# A minibinder against a Rhodobacterales metal-binding protein

The starting design is an 82-residue minibinder that sits against a metal-binding protein from Rhodobacterales, mainly through its own fifth strand and second helix.

Target sequence: MTKHATELLVCVKCRRGSDAPEDGIRPGQALHDALSAQDLPEGVTLRAVECLQNCDNGCSIALRGGPNRWTYVYGNLDETEHLATLTEGAALYHDSADGLIPWRTRPEHFKRNCIARIPPLEDDNV

Starting design: GYLRRRILEMFYAYAKRRYSSARMISSNSFEFELKSGKKIVVKVVDLNGRVLASIFVDGRMKMSALVEESDVEEISRDFFSD

Modelled complex:
């Protein structure tokens, strides 16, 4: 039995549209740094990425976890409001063998802010 | 399967009761327009005996999740209105 780690990808270049100060820390970098200071769930690793092309209203993250899991991209994240949402959501994703989470068990933010789902790399394993 | 068809029909009935523009666009999907003019597309597929629903607003995904019949009313209330 092999359980792949879950990667929580955070876009560190997000400016939350044009609201971020030019000389301040970008909201995406702030989100990444705040998550880095958290105790992440077992099996979840944080990873900075440079762009997920969705900066209009908030930061974007992705959850991925090996060749058999769907990859989910969520948006509209806030570096002060959604830390618990992200840690709880990452744990739920990690506990799912294919990365699909039932509607009923999702954190509220994940119910309404899914901006992409990407099929597993390997549809038929081994 | 039966569950996919049933859940699709429940979503469609909710929309059809409220929006005259509601129409099936494939065996797995339908569309309708909100009063604001926003276009909603609902797609429902089978994944190994589980049902995945996806909702798009003006071509942008807003929701995609495993759903059961008991979720349909809440999801419809959340996404089928301005």
């Amino acid at each position: 039995m092999t359980k792949h780690a879950t990667e929580l990808l955070v876009c560190v270049k997000c400016r939350r549209g044009s609201d971020a100060p030019e000389d301040g820390i970008r909201p995406g970098q702030a989100l990444h740094d705040a998550l880095s200071a958290q105790d992440l769930p077992e099996g979840v690793t944080l990873r900075a990425v440079e762009c997920l092309q969705n900066c209009d209203n908030g930061c974007s993250i992705a959850l991925r976890g090996g060749p058999n899991r769907w990859t989910y991209v969520y948006g509209n994240l806030d570096e002060t409001e959604h830390l618990a949402t992200l840690t709880e959501g990452a744990a739920l994703y990690h506990d799912s063998a294919d990365g699909l989470i039932p509607w009923r068990t999702r954190p509220e933010h994940f119910k309404r802010n899914c901006i992409a789902r990407i099929p597993p790399l390997e549809d038929d394993n081994v | 399967g039966y569950l996919r068809r049933r859940i699709l029909e429940m979503f469609y009935a909710y929309a059809k009761r409220r929006y005259s523009s509601a129409r099936m666009i494939s065996s797995n999907s339908f569309e309708f327009e909100l009063k604001s003019g926003k276009k909603i597309v609902v797609k429902v597929v089978d994944l190994n005996g589980r049902v995945l629903a996806s909702i798009f607003v003006d071509g942008r995904m807003k929701m995609s999740a495993l759903v059961e019949e008991s979720d349909v009313e809440e999801i419809s209330r959340d996404f089928f209105s301005d």

Binder strand 5 runs from M61, on the target's C114 to R117 stretch, to L66, on target L100. Binder M63, A65, D71, I75 and F79 gather around target W103. Salt bridges join binder R50, D71 and D78 to target D98, R104 and R112, respectively.

All structures and binding effects here are computed predictions, not measurements. Each step edits the template, meaning the best design so far.

## The strand face

Step 1 makes L52E in strand 4 and S64D in strand 5. Both old residues lie against target R117, and S64 hydrogen-bonds to target Y72, R106 and R117. Predicted binding is far weaker, and the variant has no reliable placement. Losing the leucine or crowding two acids together may be responsible, but the edits are not tested separately.

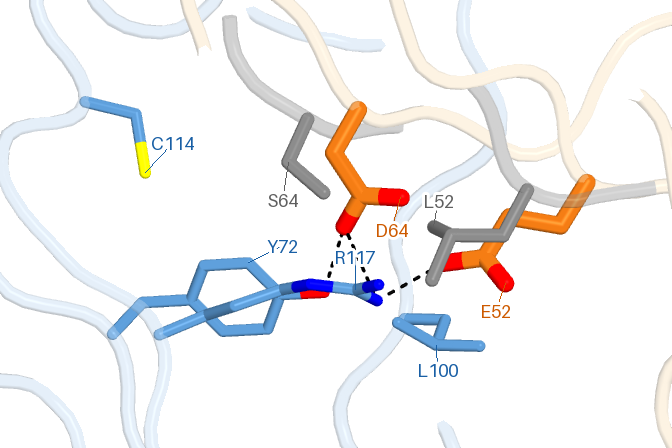
L52E and S64D near target Y72, L100 and R117, with old side chains gray, new ones orange and target residues blue. Here and below, any dashes link polar atoms that lie close in one sampled model; only those that persist from model to model count as bonds in the text.

Step 2 combines M61L, K62A and S64N. M61 covers target C114 to R117, K62 grazes target K111 to C114, and S64 bonds to target Y72, R106 and R117. Computed binding is essentially unchanged, so the template stays. L61 reaches only target A116 and R117, while N64 rests on target Y72 and hydrogen-bonds to it. Small gains and losses may cancel.

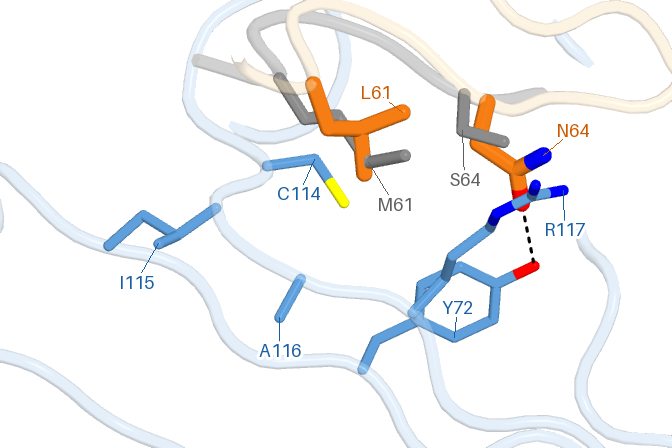
S64N and M61L beside target Y72 and C114 to R117.

Step 3 tries M61E, K62Y and S70I. M61 lies along target C114 to R117, K62 makes only glancing contact, and S70 hydrogen-bonds to target R104. Predicted affinity decreases sharply, leaving no trustworthy complex. A charge at 61 probably suits the nonpolar patch around target I115 and A116 poorly, though the other edits may contribute.

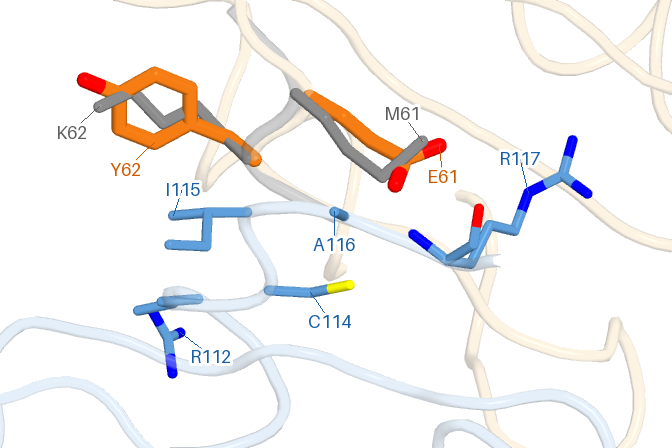
M61E and K62Y, laid onto the template's pose, near target R112 and C114 to R117.

Step 4 makes R50H, K62E and A65F. R50 pairs with target D98, K62 skims the surface, and A65 touches target W103. The variant is predicted to bind far more weakly, and its position is uncertain. Phenylalanine may not fit in alanine's space, and a shorter, mostly neutral histidine is unlikely to keep the salt bridge.

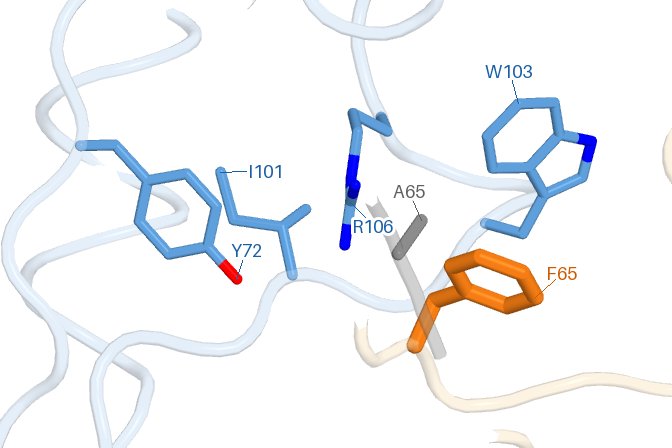
A65F among target Y72, I101, W103 and R106.

## Where the strands meet helix 2

Step 5 brings L47I, K62Q and S70A. L47, in strand 3, rests on target W70, K62 brushes target K111 to C114, and S70 bonds to target R104. Computed binding goes up, and this variant becomes the template. I47 now meets target L100, and binder L66 gains a backbone hydrogen bond with target I101. Q62 stays peripheral and A70 has no lasting contact, so closer seating on the target loop plausibly outweighs the lost serine bond.

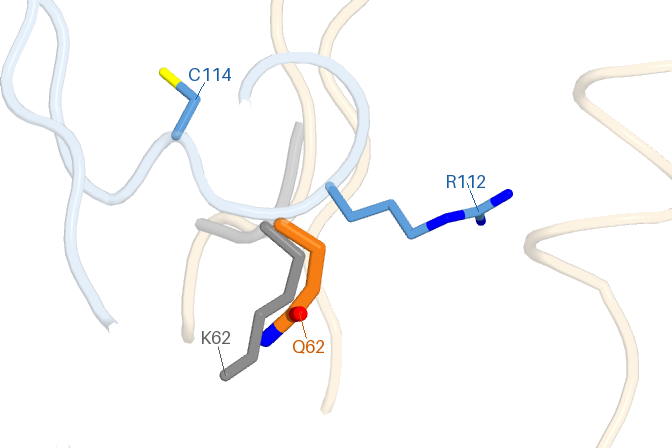
K62Q near target R112 and C114.

Step 6 edits helix 2 with A70S and F79W. A70 has no regular partner, and F79 lies against target R112. The variant is predicted to bind more tightly, and both edits carry forward. W79 keeps that contact, S70 grazes target R104, and binder E74 gains a salt bridge to the same R104. The broader indole may support the target's R112 better, although either edit could supply the gain.

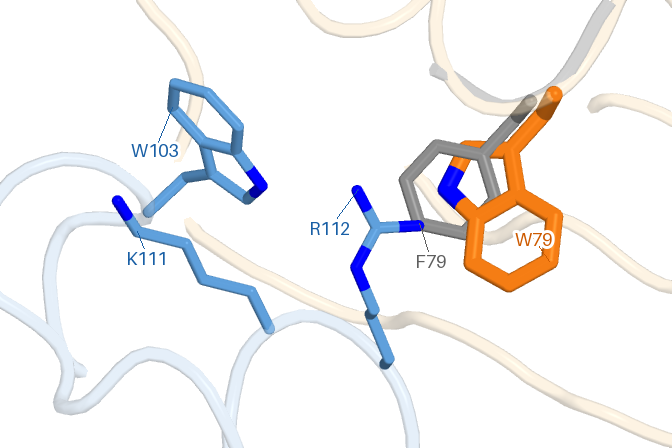
F79W beside target W103, K111 and R112.

Step 7 makes Q62K and S64D. In this template Q62 shares a backbone hydrogen bond with target C114, and S64 bonds to target Y72, R106 and R117. Predicted affinity increases, and the template takes both edits. D64 forms a salt bridge with target R117 and sits against target Y72, while K62 pairs its backbone with target N113 and C114. Binder S54 and M61 let go of target R117. The new charge pair probably helps, which casts suspicion on L52E, or on the two acids together, in step 1.

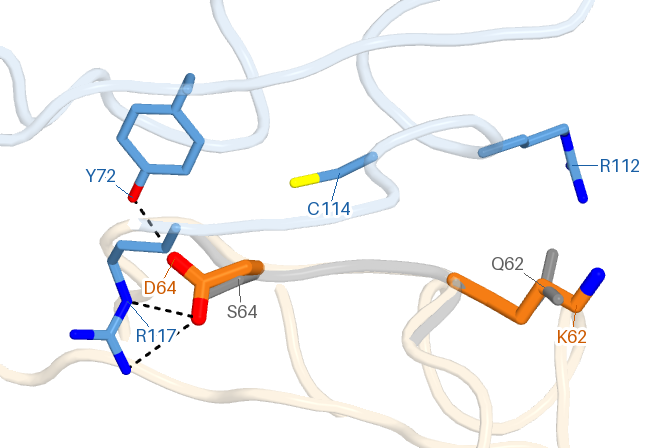
S64D and Q62K with target Y72, R112, C114 and R117.

Step 8 tries I47M, L66P and I75F. I47 touches target L100, and I75 touches target W103. L66 covers target L100 to P102 and makes backbone bonds with target I101 and W103. Predicted binding is weaker, so the edits are dropped. M47 shifts to target W70 and R117, and F75 stays on target W103. Proline has no amide hydrogen and loses the bond to target I101, a likely cost despite new contacts from binder N48, R50 and L52.

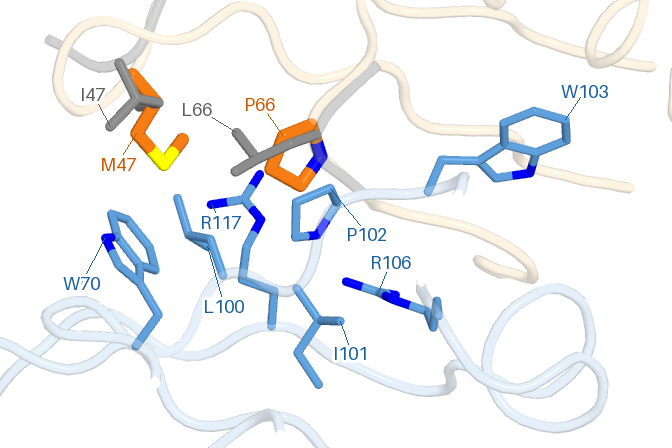
L66P and I47M near target W70, L100 to W103, and R117.

Step 9 makes D71E and E74R, where both original acids lean on target W103 and pair with target R104. Computed binding goes down steeply, and no dependable arrangement emerges. Arginine at 74 may repel target R104, while the longer acid at 71 could misalign the other bridge.

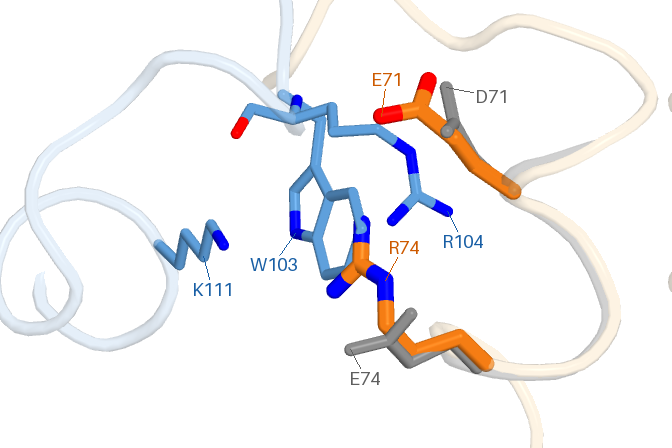
D71E and E74R, laid onto the template's pose, with target W103, R104 and K111.

Step 10 combines I47L, F56Y and K62A. I47 meets target L100, F56 has no steady partner, and K62 bonds through its backbone to target N113 and C114. Predicted affinity decreases. L47 touches target W70 and L100, Y56 remains unengaged, and A62 loses the backbone bonds. That loss may matter, since K62A passes without net harm in step 2, where the template lacks those bonds.

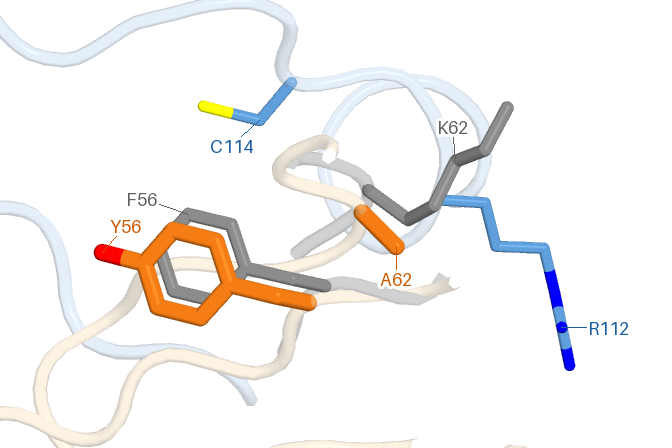
K62A and F56Y with target R112 and C114.

Step 11 introduces M63Y and W79Y, replacing side chains that rest on target W103 and R112, respectively. Predicted binding is much weaker, with no convincing placement to inspect. A rigid ring at 63 may crowd the target tryptophan where flexible methionine adapts, and tyrosine at 79 offers less surface.

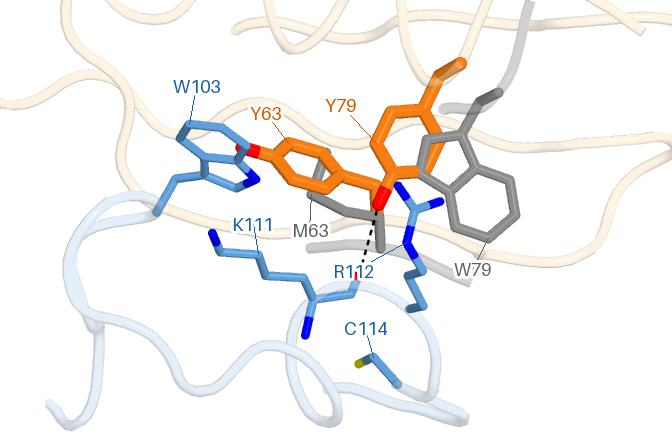
M63Y and W79Y around target W103, K111, R112 and C114.

## Strand 5 beside target Y72 and R117

Step 12 makes D64N, A65K and L66H. D64 pairs with target R117, A65 touches target W103, and L66 follows the target's L100 to P102 loop. The variant is predicted to bind far more weakly and finds no clear seat. Removing a salt bridge while making two nonpolar positions polar probably disrupts the strand's fit.

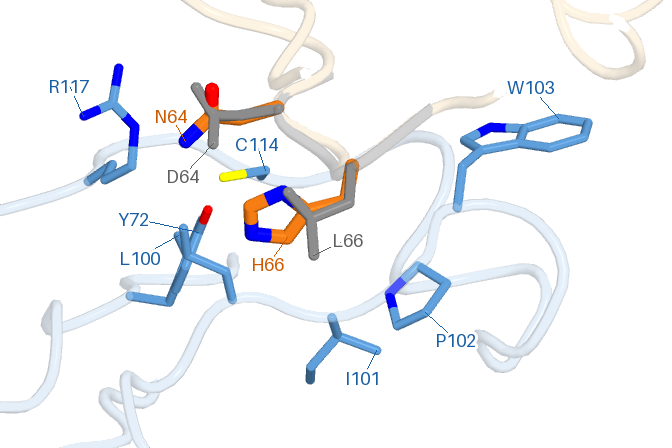
D64N and L66H, laid onto the template's pose, near target Y72, L100 to W103, and R117.

Step 13 tries I47V, D64N and E74N. I47 lies on target L100, while D64 and E74 pair with target R117 and R104. Computed binding goes down markedly. V47 scarcely reaches the target, N64 keeps its bonds to target Y72 and R106 but loses the salt bridge, and N74 disengages. Neutralizing two acids that face arginines is the likeliest explanation.

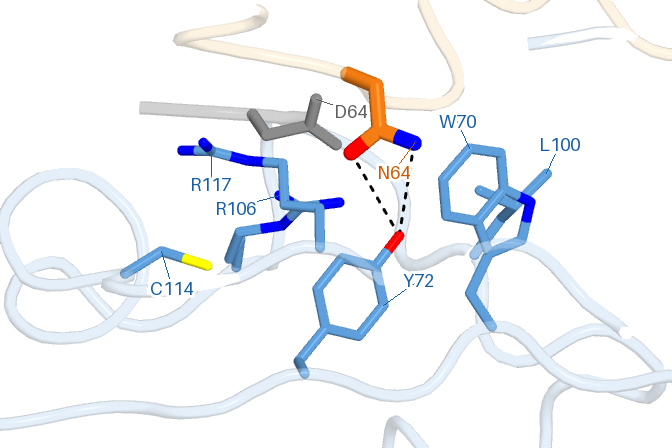
D64N among target Y72, R106 and R117.

Step 14 makes D64S and D78M, at acids that pair with target R117 and R112. Predicted affinity decreases greatly. S64 still hydrogen-bonds to target R117, and M78 lies against target W103 and R112, but both salt bridges are gone. Neutral contacts appear to be poor substitutes, though each edit's share is unknown.

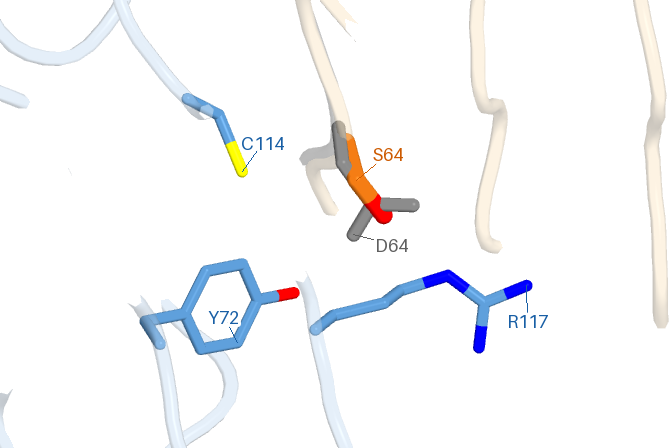
D64S beside target Y72, C114 and R117.

Step 15 combines R50M, L52P and V67E. R50 pairs with target D98, L52 rests on target R117, and the loop residue V67 grazes target W103. Predicted binding is far weaker, and the complex is poorly defined. Proline may distort strand 4, and methionine cannot replace the arginine's charge.

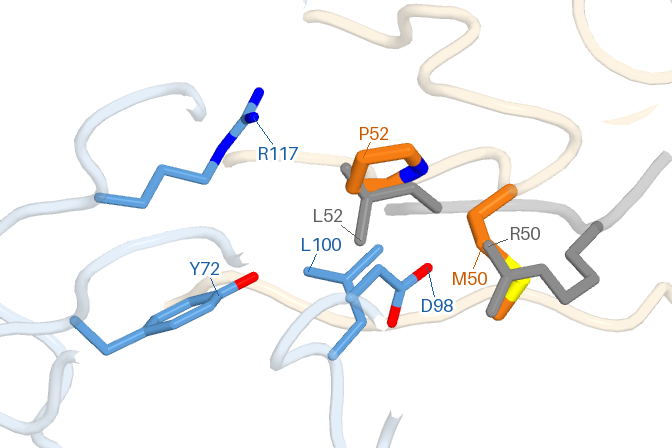
R50M and L52P near target Y72, D98, L100 and R117.

## Target W103 and its flanks

Step 16 makes M63I and D71W. Both old residues contact target W103, and D71 also pairs with target R104. Computed binding goes down a long way. W71 spreads over target P102 to R104 without a salt bridge, I63 hardly reaches target W103, and binder K62 loses its backbone bonds. The added aromatic surface apparently cannot repay those losses.

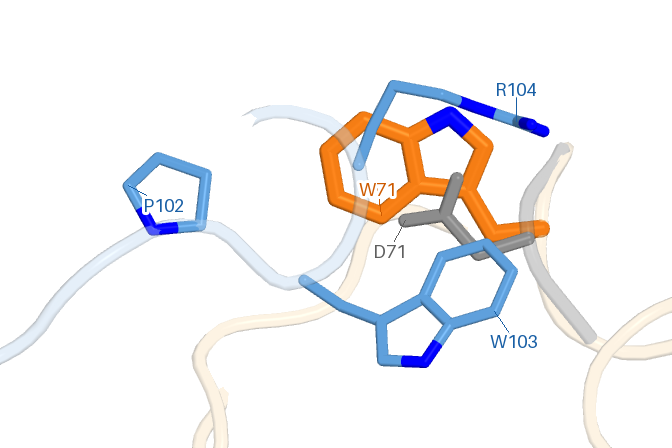
D71W with target P102, W103 and R104.

Step 17 tries M61R and D71H. M61 covers target C114 to A116, and D71 engages target W103 and R104. The variant is predicted to bind much more weakly, with no credible docked position. Arginine may be unwelcome on a nonpolar patch next to target R117, and histidine probably forfeits the salt bridge.

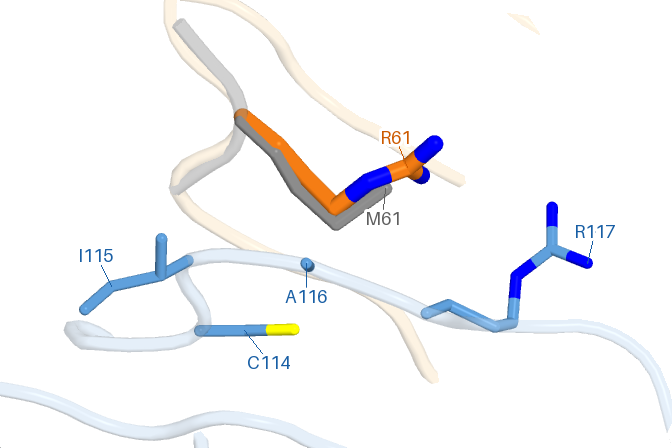
M61R beside target C114 to R117.

Step 18 brings L52E and A65Y, at residues that lie against target R117 and W103, respectively. Predicted affinity decreases sharply, and the binder cannot be placed with confidence. This echoes steps 1 and 4, suggesting that an acid at 52, a large ring at 65, or both fit poorly.

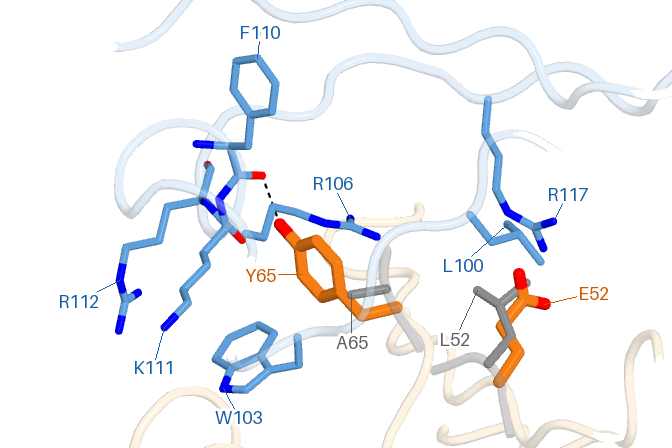
A65Y and L52E among target L100, W103, R106 and R117.

Step 19 makes I47P and W79F, where I47 touches target L100 and W79 touches target R112. Predicted binding is weaker. P47 only brushes target W70, F79 keeps its arginine contact with a smaller ring, and binder K62 loses its backbone bonds. Proline in a strand and the reduced aromatic face could each loosen the fit.

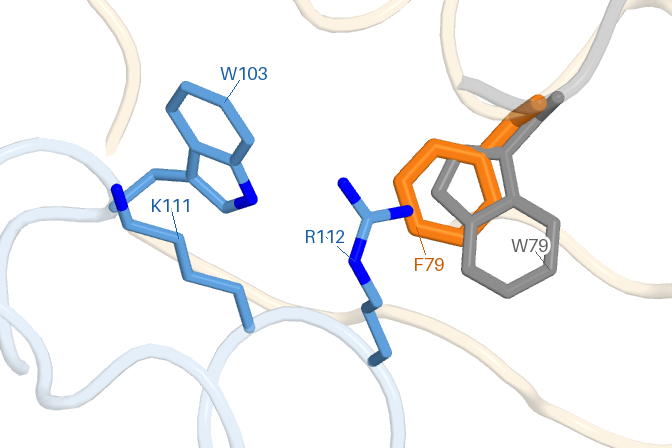
W79F near target W103, K111 and R112.

## The whole interface

The best design is the template from step 7, which differs from the start by L47I, S64D and F79W. It is predicted to bind far more tightly than the start, and its interface is modelled with confidence.

Final design: GYLRRRILEMFYAYAKRRYSSARMISSNSFEFELKSGKKIVVKVVDINGRVLASIFVDGRMKMDALVEESDVEEISRDWFSD

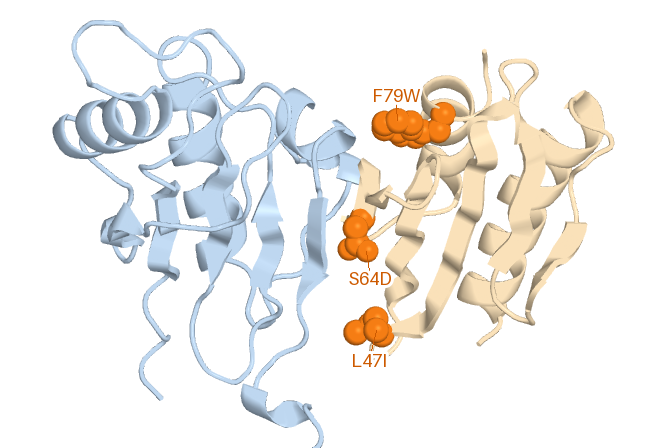
The final complex, with the target pale blue, the binder pale orange and the side chains that differ from the start as orange spheres.

The predictions favor a binder that meets the target's arginines with acids: D64 for target R117, D71 and E74 for target R104, and D78 for target R112. Binder R50 supplies the opposite charge for target D98. Because every step changes several residues, these single-position preferences are inferences.

Between the charge pairs, the predictions favor nonpolar side chains of fitting size. Flexible M63, small A65 and aliphatic I75 surround target W103, while M61 covers target C114 to A116. I47 and L66 hold the loop at target L100, L52 supports target R117, and the broad ring of W79 lies on target R112. Backbone hydrogen bonds from binder positions 62 and 66 secure strand 5 at both ends.

The changes to avoid, by these predictions, are neutralizing or reversing the acids, placing charges at binder 52, 61 or 65, adding large rings at 63 or 65, and putting proline in the contacting strands.